Designing a Minibinder for an HxlR Family Regulator

The target was a DNA-binding HxlR family transcriptional regulator from Actinomycetota.

Target sequence: MTHATGPGSYTGYCPQVQFAAELIGRRWTAAIIGVLTDLGHARFKDIRCRVPGLSDRLLADRLEELEGIGVVAQCPDAIGYSITEKGRELGPILCQLAAWSDRWSTELGDRPGRRAS

Starting binder sequence: NDRPESEEDEAAEDELTRIFREDEEAKQRFLSIVREAARRSPKRKAWVDRNAEAAIDAGEPAHVIARSGLAPRGEHPRQMLRAVRERLRRARQ

The predicted pose of the binder on its target:
Amino acid sequence: MTHATGPGSYTGYCPQVQFAAELIGRRWTAAIIGVLTDLGHARFKDIRCRVPGLSDRLLADRLEELEGIGVVAQCPDAIGYSITEKGRELGPILCQLAAWSDRWSTELGDRPGRRAS
Amino acid sequence: NDRPESEEDEAAEDELTRIFREDEEAKQRFLSIVREAARRSPKRKAWVDRNAEAAIDAGEPAHVIARSGLAPRGEHPRQMLRAVRERLRRARQ
């Protein structure tokens, strides 16, 4: 364990930050959270249509994962998925990440449709 | 590439949805197949038991295939729709 408990435990390695980064860094996870944050509630088919290139297999895998950690929930009637309060808190965080990426997009070399040669 | 397979896959889903609305026996056969596929995974089994029939009734058999684990390793759930459609077409004769 590389950090102390209690206030001021912000060392160079933070397990909480590492966990969150690895969660939102899984392929398609940020996109799915974003779609559900926008819609509040969406059917599997609606999510698929909003994320071009996302396959049914990957969508199902990600939804199962997000359900398991309480970011997403099935509705009681089993028709769709809703963002939870826990998941909704990730929305503003992802927006700031997107804004950071957009400000530096030229230097990052990751603009949509562009390839570094 | 991770692009959608084809418009034929979407047509297969629409056709299966129509079949299941007209033919309860076909729907129950499909449910039996997905329950068997999910049997060895408690998470998949729980999801299928709770949600699969409602998802089929809502026109989402691909969703059910994907969450049940029915699609073979290396295949997309939509590709499985075509195989299921062909099997059900023969069984309805």

Nothing was measured in the laboratory, and every structure and effect on binding described here is a prediction.

The first round changed the binder's Glu60 to alanine. Glu60Ala was predicted to be a large loss for binding. From the loop between the binder's third and fourth helices, Glu60 had formed a salt bridge with the target's Arg43 and rested against its Lys45. Alanine has neither the reach nor the charge to do this, and the variant could not be placed reliably on the target. A negative charge beside these basic residues appeared to matter.

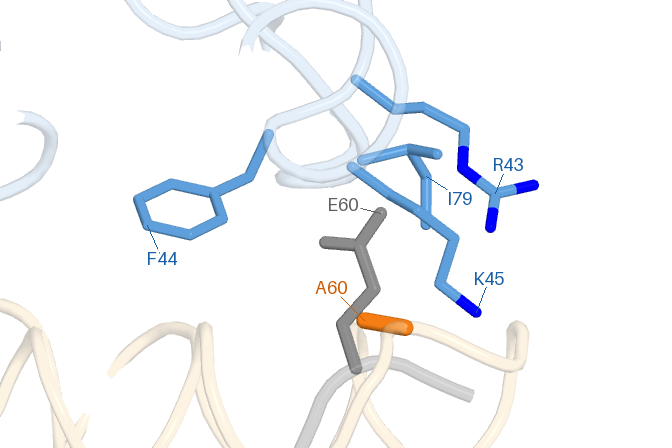
Glu60Ala laid onto the earlier design's pose near the target's Arg43, Phe44, Lys45 and Ile79, with the old side chain gray, the new one orange and target residues blue. Only one of the repeated predictions is pictured each time, with dashes for its possible hydrogen bonds; the text follows the consensus of the predictions, so the two can differ.

Round two made the change Glu13Val in the binder's first helix. Compared with the best design so far, still the starting sequence, the variant was predicted to bind more weakly. Glu13 had paired with the target's Arg48, a salt bridge that valine cannot make. Valine is also a poor helix former, but with no dependable model of the complex, the two explanations could not be separated.

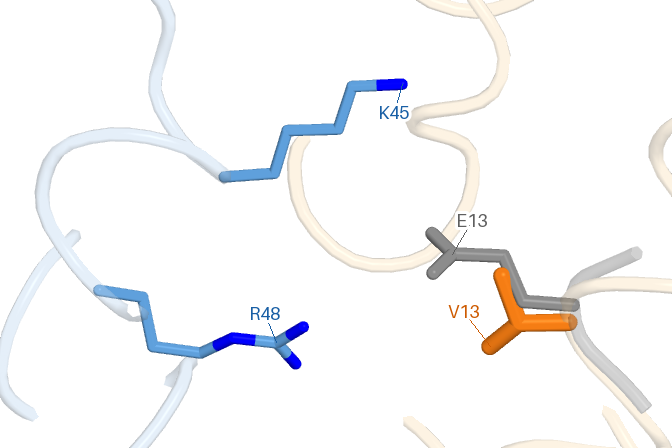
Glu13Val beside the target's Lys45 and Arg48.

Round three tried Ala71Met, in the loop after the binder's fourth helix. The computed verdict was a probable large impairment. Ala71 had only grazed the target's Arg57, and the methionine variant had no clear binding position. The longer side chain may have crowded the interface or disturbed the loop, although so light a contact did little to explain the result.

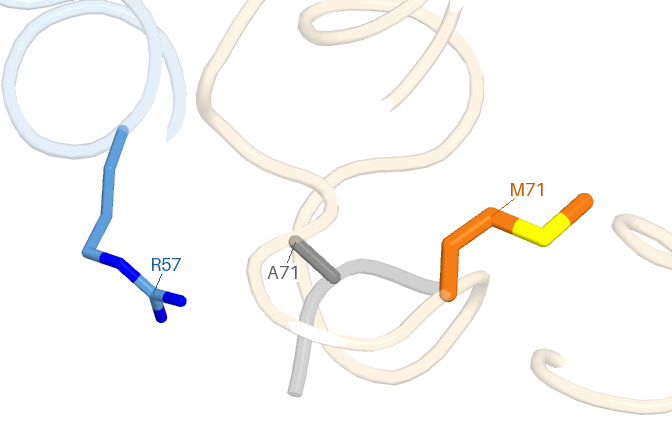
Ala71Met laid onto the earlier design's pose near the target's Arg57.

Round four tested Glu60Val in the binder. The change was modelled as a heavy loss for binding, and the complex was again uncertain. Valine offers more nonpolar surface than alanine but is just as unable to form a salt bridge with the target's Arg43. A little extra bulk was apparently no substitute for the carboxylate.

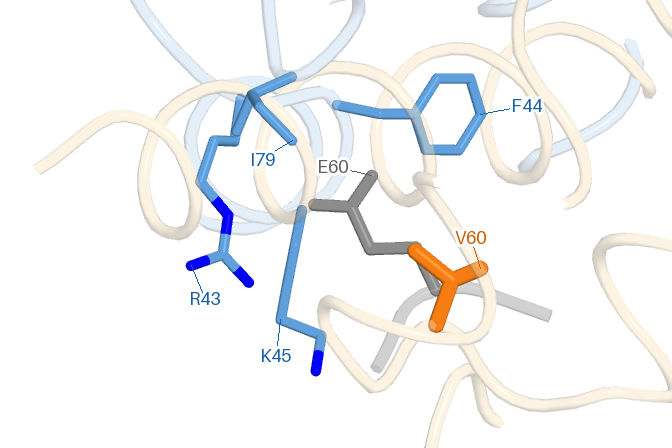
Glu60Val laid onto the earlier design's pose among the target's Arg43, Phe44, Lys45 and Ile79.

Round five introduced Lys43Glu in the binder's third helix. Set against the best design so far, the variant was expected to bind less tightly. Lys43 had lain against the target's Glu64, so the change put a negative charge where a positive one had faced an acid. Repulsion was a reasonable explanation, though no trustworthy pose was available to confirm it.

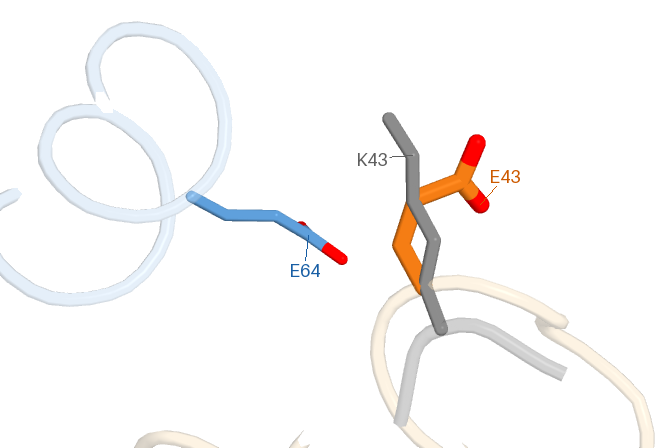
Lys43Glu next to the target's Glu64.

Round six made Glu5Phe, in the loop at the binder's N-terminus. Its predicted effect on binding was a large improvement. Glu5 had made no lasting contact with the target, whereas phenylalanine lay against the target's Arg48. An aromatic ring suits arginine, since it can cover the aliphatic stem or stack on the flat, charged end, and this may have anchored a loose segment.

Other contacts shifted too. The binder's Arg44 gained a salt bridge to the target's Asp61, and the binder's Arg78 was no longer close to the like charge of the target's Arg48. The binder's Gly59 lost its backbone hydrogen bond to the target's Lys45, and the binder's Pro77 left the target's Arg57. Phe5 was carried forward in the new best design so far.

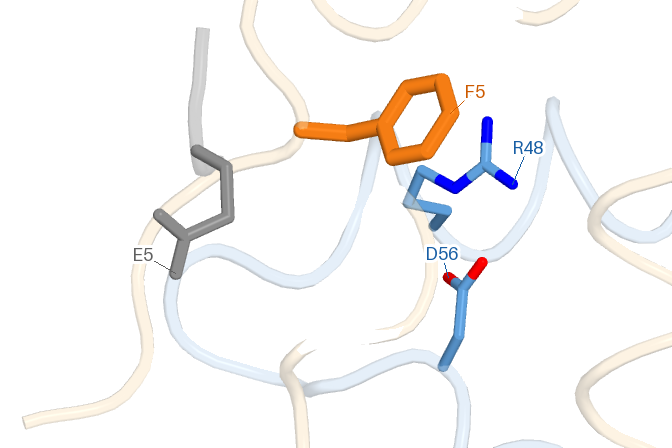
Glu5Phe near the target's Arg48 and Asp56, with the old binder laid onto the new pose.

Round seven added Ala55Trp in the binder's third helix. The prediction was a severe loss for binding. Alanine had just brushed the target's Ala78, while tryptophan spread across the target's Ile79, Gly80 and Tyr81. The binder's Glu13 and Lys43 formed salt bridges with the target's Arg48 and Glu64, respectively, and the hydrogen bond from the binder's Gly59 returned, but the binder's Arg44 lost its pairing with the target's Asp61. The added contacts did not account for the outcome. Perhaps the large ring could be accommodated only by shifting the binder into a poorer fit.

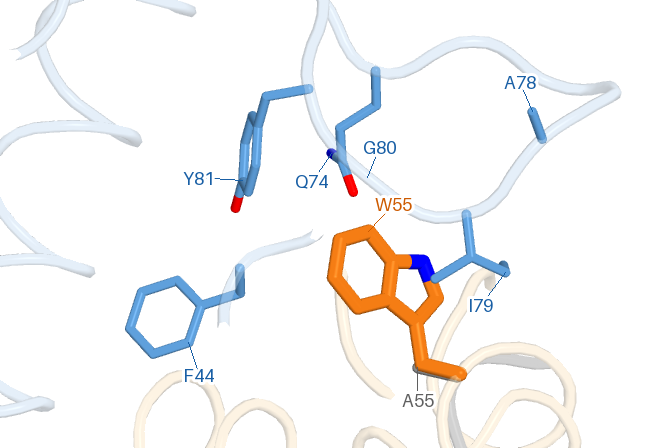
Ala55Trp with the target's Phe44, Gln74, Ala78, Ile79, Gly80 and Tyr81.

Round eight tried His76Arg, in the loop before the binder's fifth helix. The variant and the best design so far were predicted to bind about equally. Neither side chain kept up a contact with the target, so the added length and charge presumably had nothing to act on. His76 was retained.

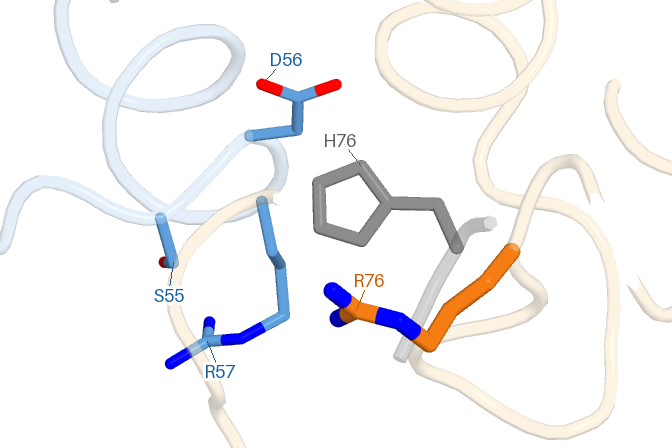
His76Arg in the vicinity of the target's Ser55, Asp56 and Arg57.

Round nine made Pro72Gly in the same binder loop. The model indicated a probable improvement in binding. Proline and glycine both merely skimmed the target's Arg57, and the new contacts arose elsewhere: the binder's Asp2 met the target's Leu58, and the binder's Trp47 settled against the target's Gln74. Proline restricts the backbone while glycine frees it, so the benefit may have come indirectly, from a loop that let the rest of the binder seat itself better. Gly72 joined Phe5 in the best design so far.

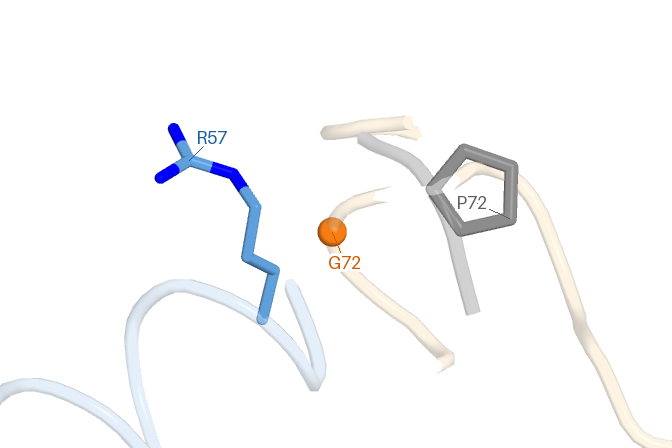
Pro72Gly beside the target's Arg57.

Round ten tested Glu60Lys in the binder. This was computed to be a major loss for binding. Glutamate had touched the target's Arg43 and Lys45 and formed a salt bridge with the former. Lysine kept a long, polar side chain but brought a positive charge to an already positive patch, and no reliable pose emerged. Length and polarity alone seemed insufficient.

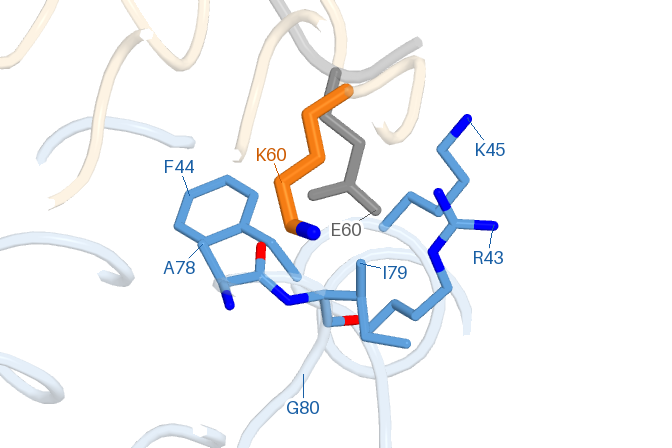
Glu60Lys laid onto the earlier design's pose near the target's Arg43, Phe44, Lys45, Ala78, Ile79 and Gly80.

Round eleven introduced Arg67Trp in the binder's fourth helix. Relative to the best design so far, predicted binding was weaker. Arginine had lain along the target's Ala60 and Glu64, hydrogen-bonded to its Tyr81 and formed a salt bridge with its Glu67. Tryptophan preserved the packing and the hydrogen bond but not the salt bridge. The binder's Arg44 picked up a pairing with the target's Glu64, which apparently did not make up for the missing charge.

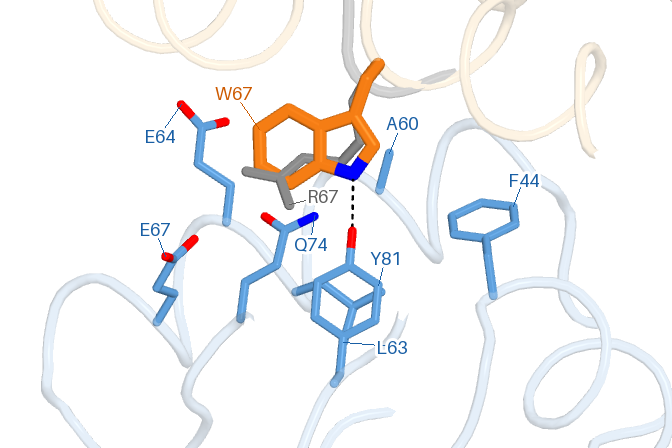
Arg67Trp among the target's Phe44, Ala60, Leu63, Glu64, Glu67, Gln74 and Tyr81.

Round twelve made His63Gln, also in the binder's fourth helix. The predicted effect was a probable impairment. Like histidine, glutamine sat against the target's Phe44 and Tyr81 and hydrogen-bonded to the tyrosine. The binder's Asn51 replaced Trp47 in packing against the target's Gln74, however, and the binder's Ala66 and Ala71 lost touch with the target's Phe44 and Arg57, respectively. The rigid imidazole ring may have fitted its aromatic neighbors better than a flexible amide, helping to hold the surrounding contacts in place.

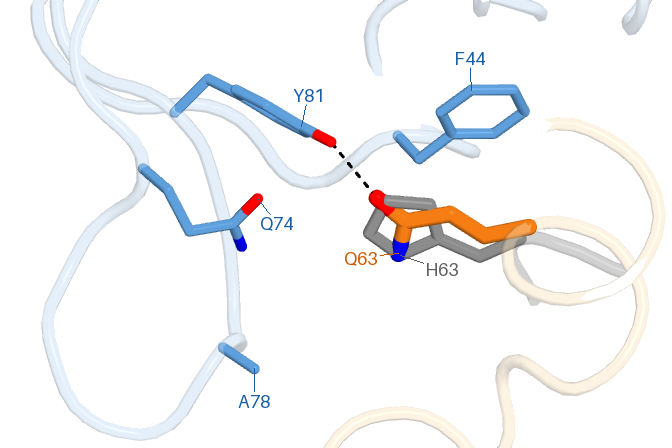
His63Gln with the target's Phe44, Gln74, Ala78 and Tyr81.

Round thirteen changed the binder's N-terminal loop with Phe5Arg. The change was expected to be a large loss for binding. In the best design so far, Phe5 lay against the target's Arg48 and Asp56. Arginine kept these contacts and added a salt bridge to Asp56, but it also put a positive charge next to Arg48. The binder's Asp2 and Pro4 gained contacts with the target's Arg57 and Gly53, respectively, while the binder's Trp47 lost its packing against the target's Gln74. Since both glutamate and arginine fared much worse than phenylalanine, this site of mixed charge seemed to prefer a neutral ring.

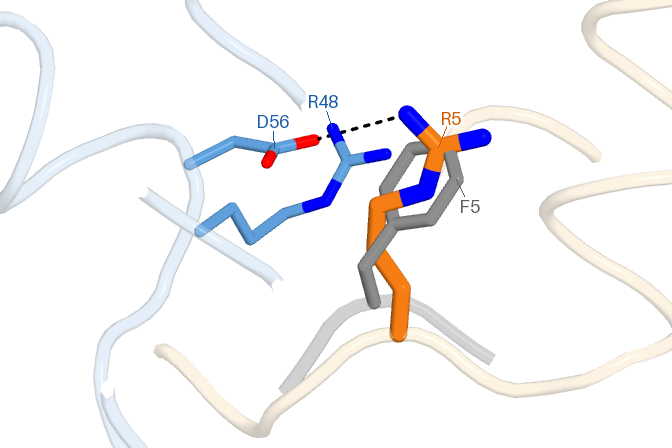
Phe5Arg beside the target's Arg48 and Asp56.

Round fourteen tried Trp47Thr in the binder's third helix. Against the best design so far, the variant was predicted to bind far more weakly. Tryptophan had given the target's Gln74 both a hydrogen bond and a broad surface to rest on. Threonine can also form hydrogen bonds, but it was probably too short to do either job here, and the variant's position on the target was left unresolved.

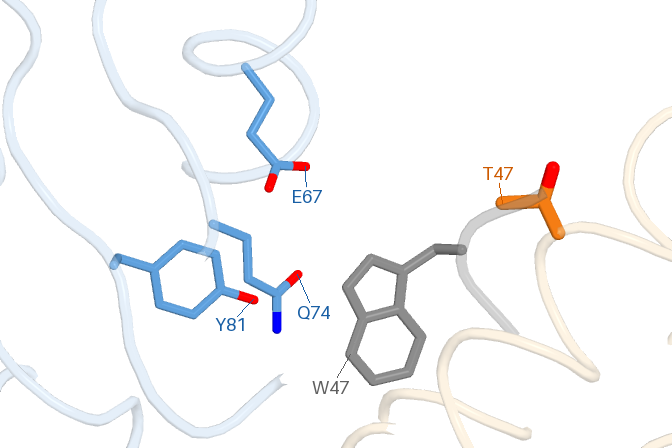
Trp47Thr laid onto the earlier design's pose near the target's Glu67, Gln74 and Tyr81.

Round fifteen tested Glu60Ile in the binder. The calculation pointed to a probable severe impairment, with no credible pose. Isoleucine approaches glutamate in size but cannot pair with the target's Arg43. Small, branched and basic replacements had now all fared badly, and the simplest inference was that each lacked the negative charge.

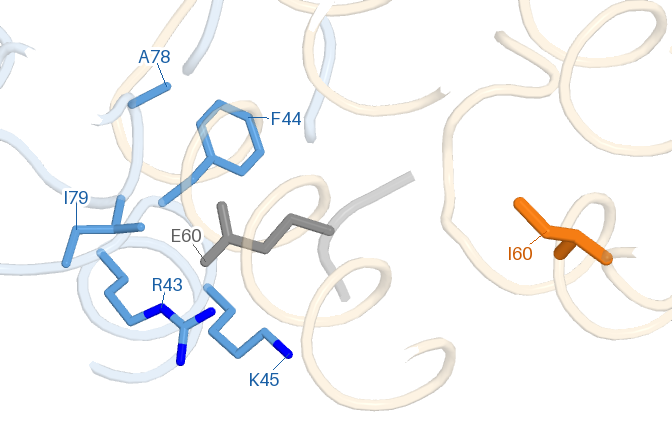
Glu60Ile laid onto the earlier design's pose among the target's Arg43, Phe44, Lys45, Ala78 and Ile79.

Round sixteen made Arg67Asn in the binder. It was predicted to be a large loss for binding, and the complex could not be modelled with confidence. Asparagine lacks the charge that arginine offered the target's Glu67, and it is probably too short to span the target's Ala60, Glu64 and Tyr81. Tryptophan had kept those last contacts and lost less, suggesting that reach and charge both contributed.

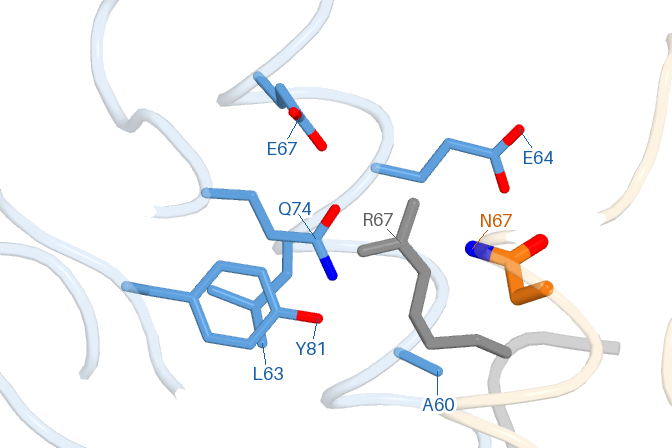
Arg67Asn laid onto the earlier design's pose near the target's Ala60, Leu63, Glu64, Glu67, Gln74 and Tyr81.

Round seventeen introduced Ala55Met in the binder. Compared with the best design so far, the variant was expected to bind more weakly. Methionine reached the target's Ile79, where alanine had made only glancing contact with the target's Ala78. The penalty was smaller than for tryptophan, consistent with a tight space in which a flexible chain is less disruptive than a rigid ring, although the contacts themselves showed no clear cause.

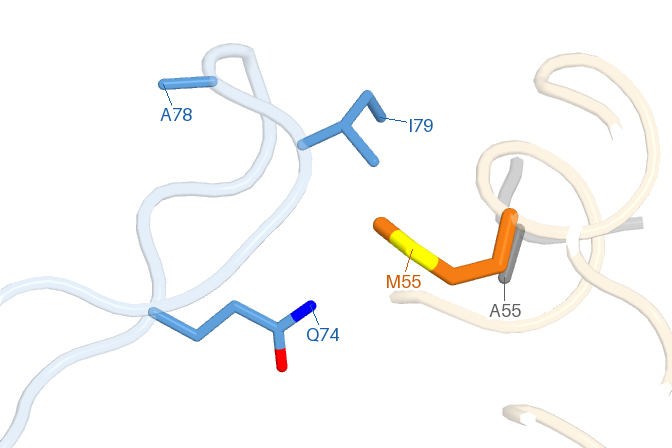
Ala55Met beside the target's Gln74, Ala78 and Ile79.

The best design overall carried Glu5Phe and Pro72Gly. It was predicted to bind far better than the starting design, and its interface was modelled with confidence.

Final binder sequence: NDRPFSEEDEAAEDELTRIFREDEEAKQRFLSIVREAARRSPKRKAWVDRNAEAAIDAGEPAHVIARSGLAGRGEHPRQMLRAVRERLRRARQ

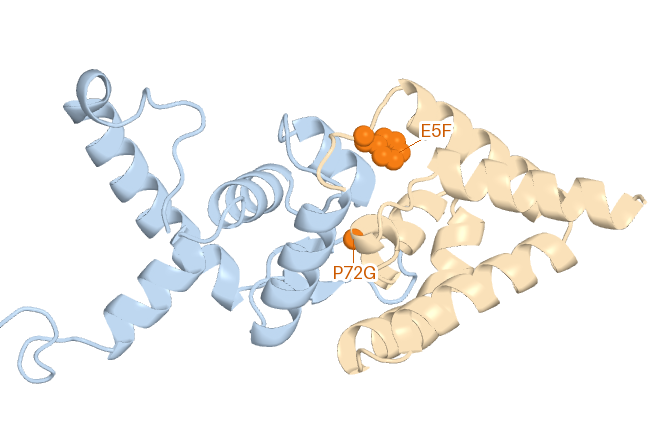
The whole final complex, with the target pale blue, the binder pale orange and the side chains that differ from the start shown as orange spheres.

For this target, the predictions favored matching charges at the main polar sites. These called for glutamate at binder position 60 beside the target's Arg43 and Lys45, a long, basic arginine at 67 reaching the target's Glu67 and Tyr81, and lysine over glutamate at 43 beside the target's Glu64. The binder's Arg44 and Asp2 also paired with the target's Asp61 and Arg57, respectively, though neither was varied. Glutamate was preferred to valine at binder position 13 in the starting design, but its salt bridge was absent from the final interface.

The predictions also favored rings at binder positions 5, 47 and 63: phenylalanine against the target's Arg48 and Asp56, tryptophan at its Gln74, and histidine against its Phe44 and Tyr81. Small residues did best at binder positions 55, 71 and 72, with alanine at the first two and glycine at the third. The changes to avoid were removing or reversing the paired charges, replacing those rings, and adding bulk at 55 or 71, since extra contact did not by itself bring better predicted binding.